# Reading the interface between a minibinder and a tail chaperonin

The target was a tail chaperonin from Bacillaceae, or possibly one domain of it. Its site combined helices, strands and loops, with hydrophobic side chains among many charged ones, mostly acidic.

Target sequence: MAKRFEKEEAFTENAQEETSVVKVGDKFDEDDVSKAEQEIFPGGPTYNELEKWKSMYAGEVYLTEFDEENIFVWRPIKRKEYKDIAKIPNADNFYKEERICEKAVLFPANYGFMQMTNGKAGIPTLLHELVLEKSGFAAKTGAMRLS

Starting sequence of the 94-residue helical minibinder: SRLESAIKYARELIEFVAGGGVERMPSPEEAAAEIDAMAARIVLALNELDRFRLRMSTKSFKRAVRNGGPTEEEREKYLAVLRSLLRALEKQAQ

The two are predicted to dock like this:
Amino acid sequence: MAKRFEKEEAFTENAQEETSVVKVGDKFDEDDVSKAEQEIFPGGPTYNELEKWKSMYAGEVYLTEFDEENIFVWRPIKRKEYKDIAKIPNADNFYKEERICEKAVLFPANYGFMQMTNGKAGIPTLLHELVLEKSGFAAKTGAMRLS
Amino acid sequence: SRLESAIKYARELIEFVAGGGVERMPSPEEAAAEIDAMAARIVLALNELDRFRLRMSTKSFKRAVRNGGPTEEEREKYLAVLRSLLRALEKQAQ
């Protein structure tokens, strides 16, 4: 009943302060069937959905939280996907960033123009940078830019 | 050990949530603080995804508490996560 000291109340409050990229691990406890149907966060995908995506994308599945309303599960894109976007005629950089996010995002479902337009303006730009990094654009010998 | 401590506090948090401890606290804020104190000890033994799971589920449950709940559905959702985490910790301890 007494107030807990604020010794490390940082558990929940500090965790909100960082954008993180978590690779969804390959560890899956198939003996825990009830876990398979649990959402990994309220309103989010289930463990079954994560395992399905890991199987589809060779284990390259990532989770990123920008804030409570902007939590994504996504995968790297392949060279053909990148080239198809880069070839779009008369598309500015913002359009291409959005198409990259649209291709990569697994959760939320159908993340597209309306969701990006009605959301925080910086999210598609930040997310596409993460997507390109995991897609191999983070060369150790030089800077890589979206042009 | 960190693992033994996490198991202890996972069990205590489950009992607190399932056993009506939240409703016995003098305020939602004090219930939230108690939950945070126990969760902080659990998180130290968890892998990165499980830390995220604990953080998000705890935040959601505390919100329910502050909003006059939890409902039985909100309680059972949180307990399901906590029990899953406890099973994982116990398996690691074998």

All structures and outcomes here were predicted computationally, and none was verified by experiment. Each step made one replacement in the parent sequence, meaning the best binder design up to that point, and was compared with it.

## Helices 2 and 3 of the binder

Step 1 changed Leu49 to Val, for a large predicted gain. In helix 3, leucine had rested against the target's Tyr47, whereas valine also reached Val24, Ile40 and Leu50. The binder shifted, its Asp50 formed a salt bridge with target Lys35, and its Arg53 no longer sat near that lysine's like charge. The shorter, branched side chain probably fitted this hydrophobic patch better. Val49 was carried forward.

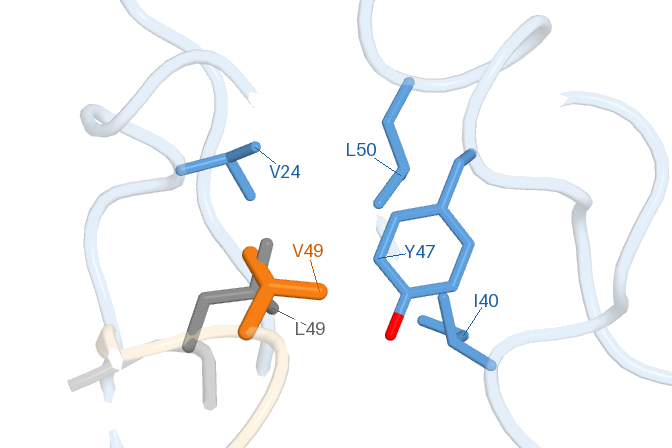
Leu49 to Val, with the old side chain in gray, the new one in orange, and target Val24, Ile40, Tyr47 and Leu50 in blue. Each close-up shows one of several predicted models, with close polar atoms joined by dashes; a bond that most other predictions lack is treated as absent in the text.

Step 2, Leu54 to Lys, was expected to give a much weaker binder. Leucine had only grazed the target's Phe11, yet the variant could not be placed reliably on the target. So slight a contact does not explain the loss, though a charge here may have disturbed the binder's own packing.

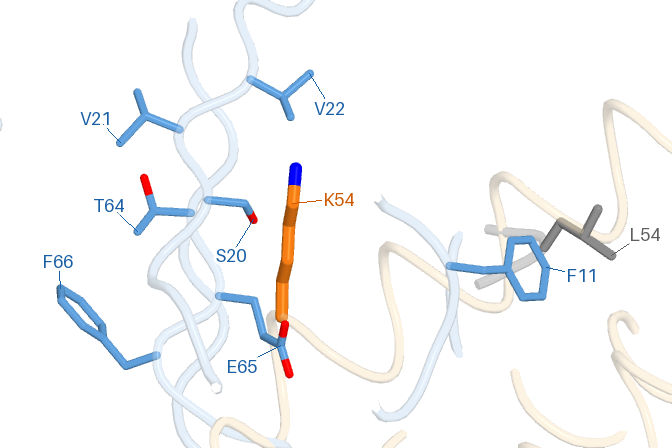
Leu54 to Lys, laid onto the earlier design's pose, with target residues including Phe11, Val22 and Glu65.

In step 3, changing Val43 to Ala brought a predicted gain. Valine in helix 2 had leaned on target Phe11, while alanine made no lasting contact. The pose moved, and binder Lys62 lost a salt bridge to target Glu13. These lost contacts do not account for the improvement. Ala43 joined the parent sequence.

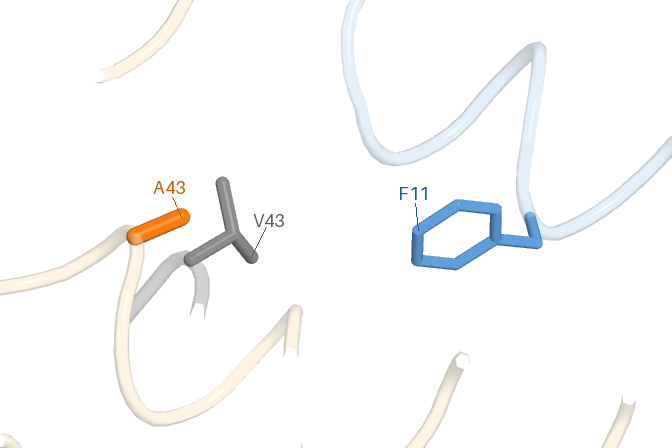
Val43 to Ala, shown with target Phe11.

Step 4 returned Val49 to Leu and produced a large predicted loss. Valine's close packing against target Val24, Ile40, Tyr47 and Leu50 gave way to glancing contacts. Binder Asp50 lost its bridge to target Lys35, and binder Arg53 again approached that lysine. Both side chains are hydrophobic, so shape was the likely difference.

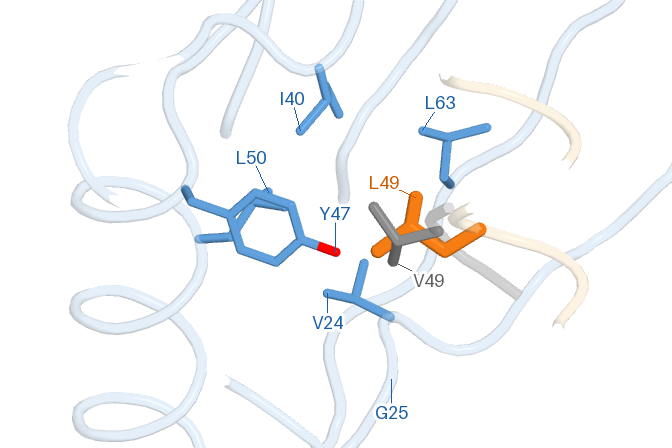
Val49 to Leu among target residues including Val24, Ile40, Tyr47 and Leu50.

Step 5, Arg66 to His, left the prediction about the same. Arginine had formed a salt bridge with target Glu8, and histidine found no steady partner, while the shifted binder brought its Ala39 against target Phe11. The bridge appeared dispensable, but the parent sequence kept Arg66.

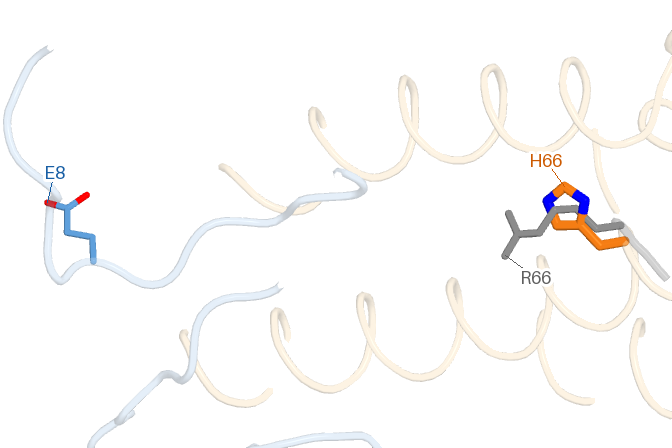
Arg66 to His, shown with target Glu8.

## Helix 4 and the target's Gln38

Step 6 changed Ser84 to Asp, with a large predicted loss. Serine had hydrogen-bonded to target Gln38, and aspartate touched that residue without making the bond. A new salt bridge from binder Arg87 to target Asp32 did not compensate.

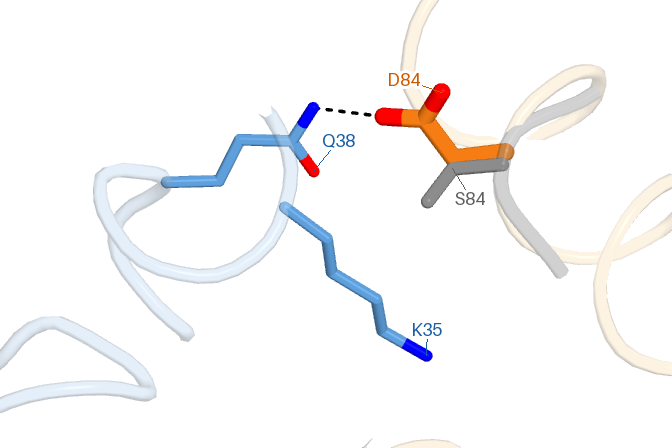
Ser84 to Asp beside target Lys35 and Gln38.

Step 7, Ser84 to Met, was expected to yield a weaker binder. Methionine lay against target Lys35 and Gln38 in an altered pose, again without the hydrogen bond. A charged and a hydrophobic replacement had both fallen short, suggesting that this spot suited a small hydroxyl group. Ser84 stayed.

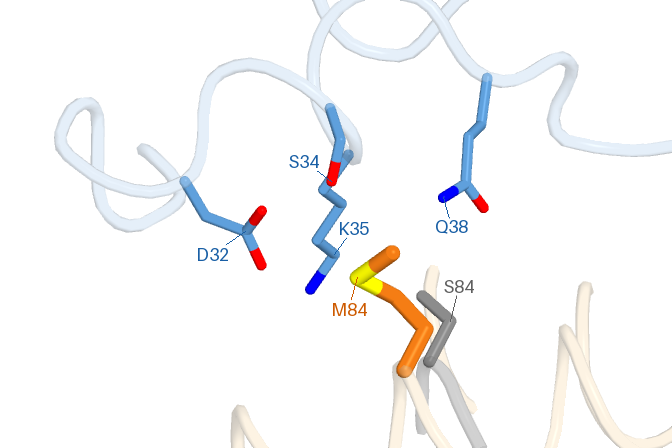
Ser84 to Met with target Asp32, Ser34, Lys35 and Gln38.

## Aromatic and charged side chains on helices 3 and 2

In step 8, Phe52 to Leu caused a large predicted loss. The ring had nestled among target Phe41, Leu63, Glu65 and Ile71, and with leucine no dependable pose emerged. Hydrophobic character alone was apparently not enough here.

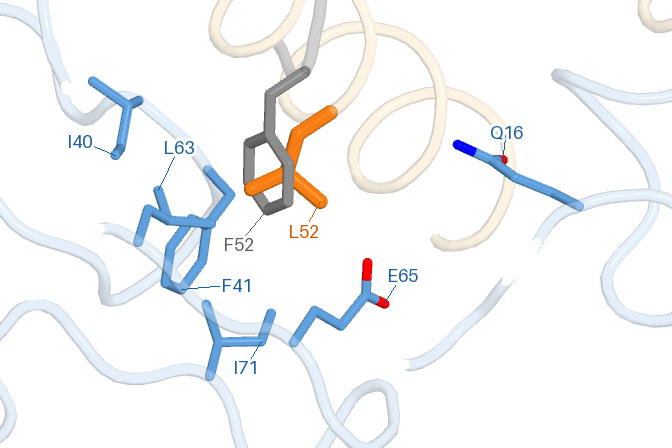
Phe52 to Leu with target residues including Phe41, Leu63, Glu65 and Ile71.

Step 9 took Arg63 to His, and a predicted loss followed. Arginine's salt bridge to target Glu68 disappeared with nothing steady in its place, and binder Val49 lost touch with target Ile40. Histidine is shorter and mostly neutral, which probably made it a poor partner for this acidic loop.

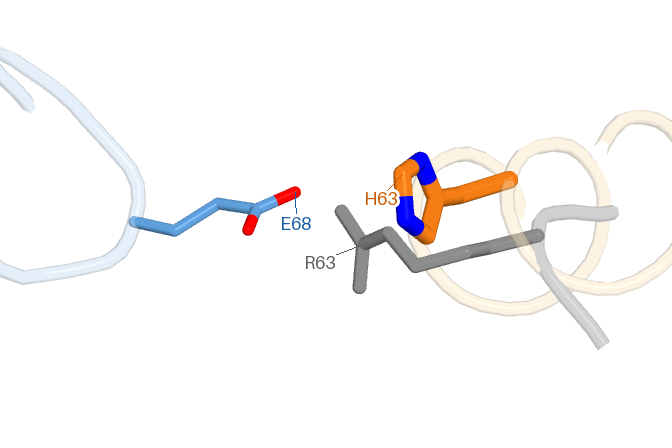
Arg63 to His, shown with target Glu68.

Step 10, Asp50 to Glu, was expected to make the binder much weaker. Aspartate had both paired with target Lys35 and hydrogen-bonded to target Tyr47, while the glutamate variant's placement was uncertain. Since the charge was unchanged, the extra methylene may have spoiled the geometry of these contacts.

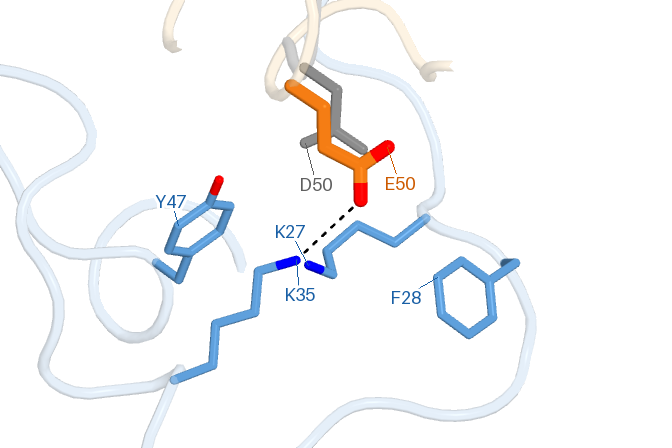
Asp50 to Glu with target Lys27, Phe28, Lys35 and Tyr47.

Step 11 changed Phe52 to Asn and gave a predicted loss. Of the ring's target partners, asparagine only brushed Leu63, and the binder shifted so that its Met56 met target Ile71. Both replacements at position 52 pointed to a need for the broad aromatic ring. The contacts do not settle why polar asparagine cost less than leucine.

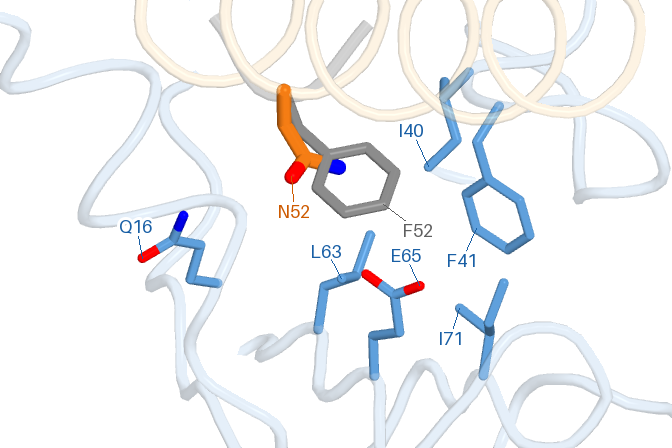
Phe52 to Asn with target residues including Phe41, Leu63, Glu65 and Ile71.

Step 12, Glu29 to Asp, made no appreciable predicted difference. Neither acid at this helix 2 position held a contact with the target, although binder Met56 slipped off target Phe41. The parent sequence still carried only Ala43 and Val49 as replacements.

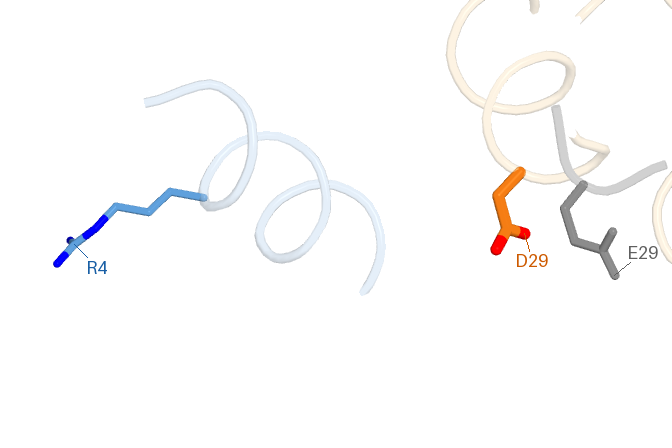
Glu29 to Asp, shown with target Arg4.

Step 13 changed Arg53 to Gln, and the result was expected to be a stronger binder. Arginine in helix 3 had hydrogen-bonded to the target's Gln38 and the backbone of its Glu39, while lying against its Ile40 and Tyr47. Glutamine preserved these contacts and added a hydrogen bond to Tyr47. A shorter, neutral amide, able to donate and accept hydrogen bonds, plausibly suited this polar cluster.

The pose also adjusted. Binder Lys59 switched its salt bridge from target Glu65 to Glu68, binder Ala80 made a backbone hydrogen bond to target Gln38, and binder Arg87 paired with target Asp32. Binder Val49 lost contact with target Leu50. Gln53 was carried forward.

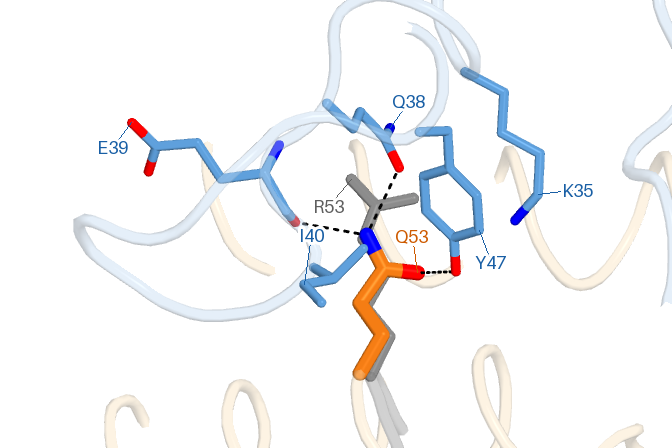
Arg53 to Gln with target Lys35, Gln38, Glu39, Ile40 and Tyr47.

## Further along helix 3, and across to helix 2

In step 14, Met56 to Arg left predicted binding essentially level. Arginine kept methionine's contact with target Phe41 and added salt bridges to target Glu65 and Glu68. Binder Asp36 also gained hydrogen bonds to the target backbone at Ala10 and Phe11. The cost of stripping water from charged groups may have offset the new bonds, and Met56 was retained.

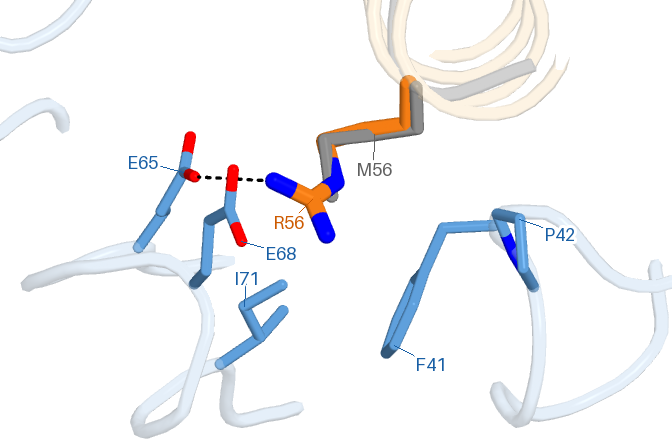
Met56 to Arg with target Phe41, Pro42, Glu65, Glu68 and Ile71.

Step 15, Ala37 to Lys, was predicted to be neutral. Neither alanine nor lysine engaged the target steadily from this point on helix 2.

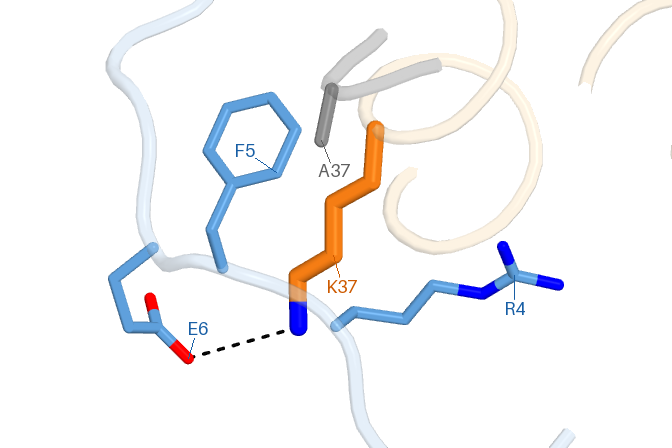
Ala37 to Lys with target Arg4, Phe5 and Glu6.

Step 16 changed Ala37 to Asp, with no clear predicted effect. Aspartate also lacked a stable contact. Tolerance of either charge suggested that the position lay outside the working interface, and alanine remained.

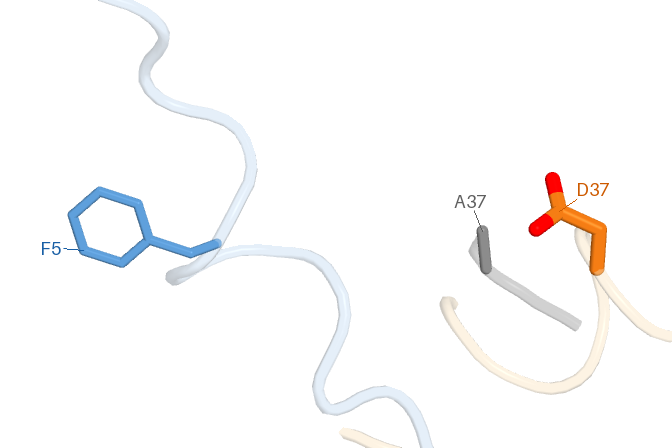
Ala37 to Asp, shown with target Phe5.

Step 17, Arg55 to Lys, was expected to bind about as well as the parent sequence. Both side chains formed a salt bridge with target Glu65, so either positive group seemed adequate. Arg55 was kept.

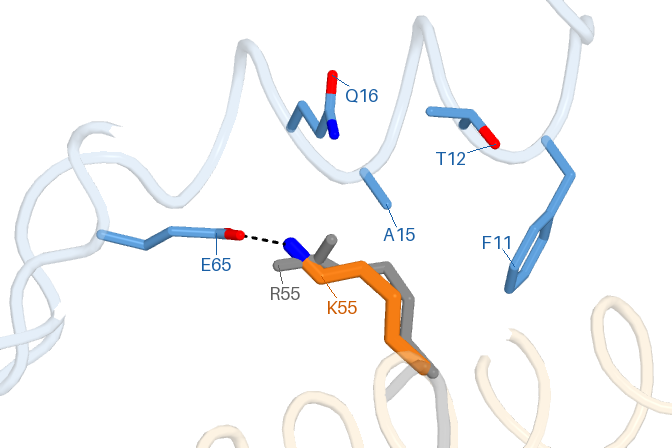
Arg55 to Lys with target residues including Ala15, Gln16 and Glu65.

Step 18 changed Ser60 to Thr, and the prediction hardly moved. Serine had skimmed target Pro42, while threonine, with its added methyl group, made fuller contact. The replacement was not adopted.

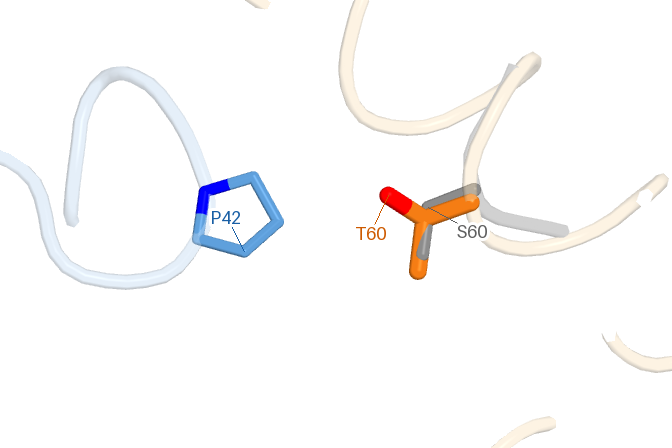
Ser60 to Thr beside target Pro42.

## The whole interface

The best design combined Val43 to Ala, Leu49 to Val and Arg53 to Gln. It showed a large predicted gain over the start, and its interface was modelled with confidence.

Final sequence: SRLESAIKYARELIEFVAGGGVERMPSPEEAAAEIDAMAARIALALNEVDRFQLRMSTKSFKRAVRNGGPTEEEREKYLAVLRSLLRALEKQAQ

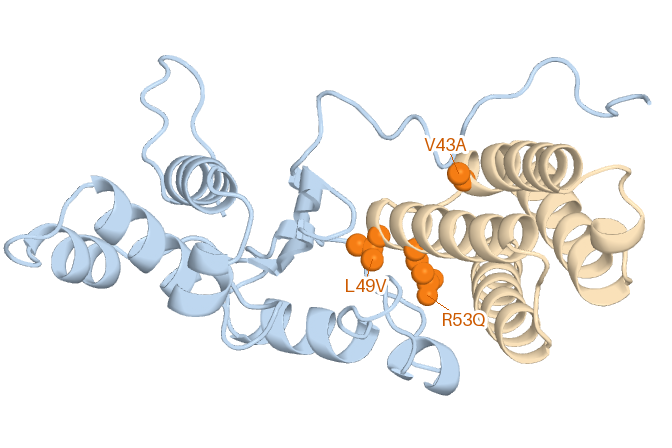
The final complex, with the target in pale blue, the binder in pale orange and the side chains that differ from the start as orange spheres.

The predictions favored an interface carried by binder helix 3. Its hydrophobic contacts called for a compact valine at 49, against target Val24, Ile40 and Tyr47, and an aromatic ring at 52, against target Phe41, Leu63 and Ile71. Its polar contacts favored a short acid at 50 for target Lys35 and Tyr47, a neutral amide at 53 for target Gln38 and Tyr47, and positive charges at 55 and 63 facing target Glu65 and Glu68. On helix 4, serine at 84 was preferred for target Gln38, and on helix 2, alanine outranked valine at 43.

The binder replacements to avoid, by these predictions, were longer side chains at 49 or 50, loss of the ring at 52, lysine at 54, histidine at 63 and loss of the hydroxyl at 84. Extra contacts at 56 or 60 brought no predicted benefit.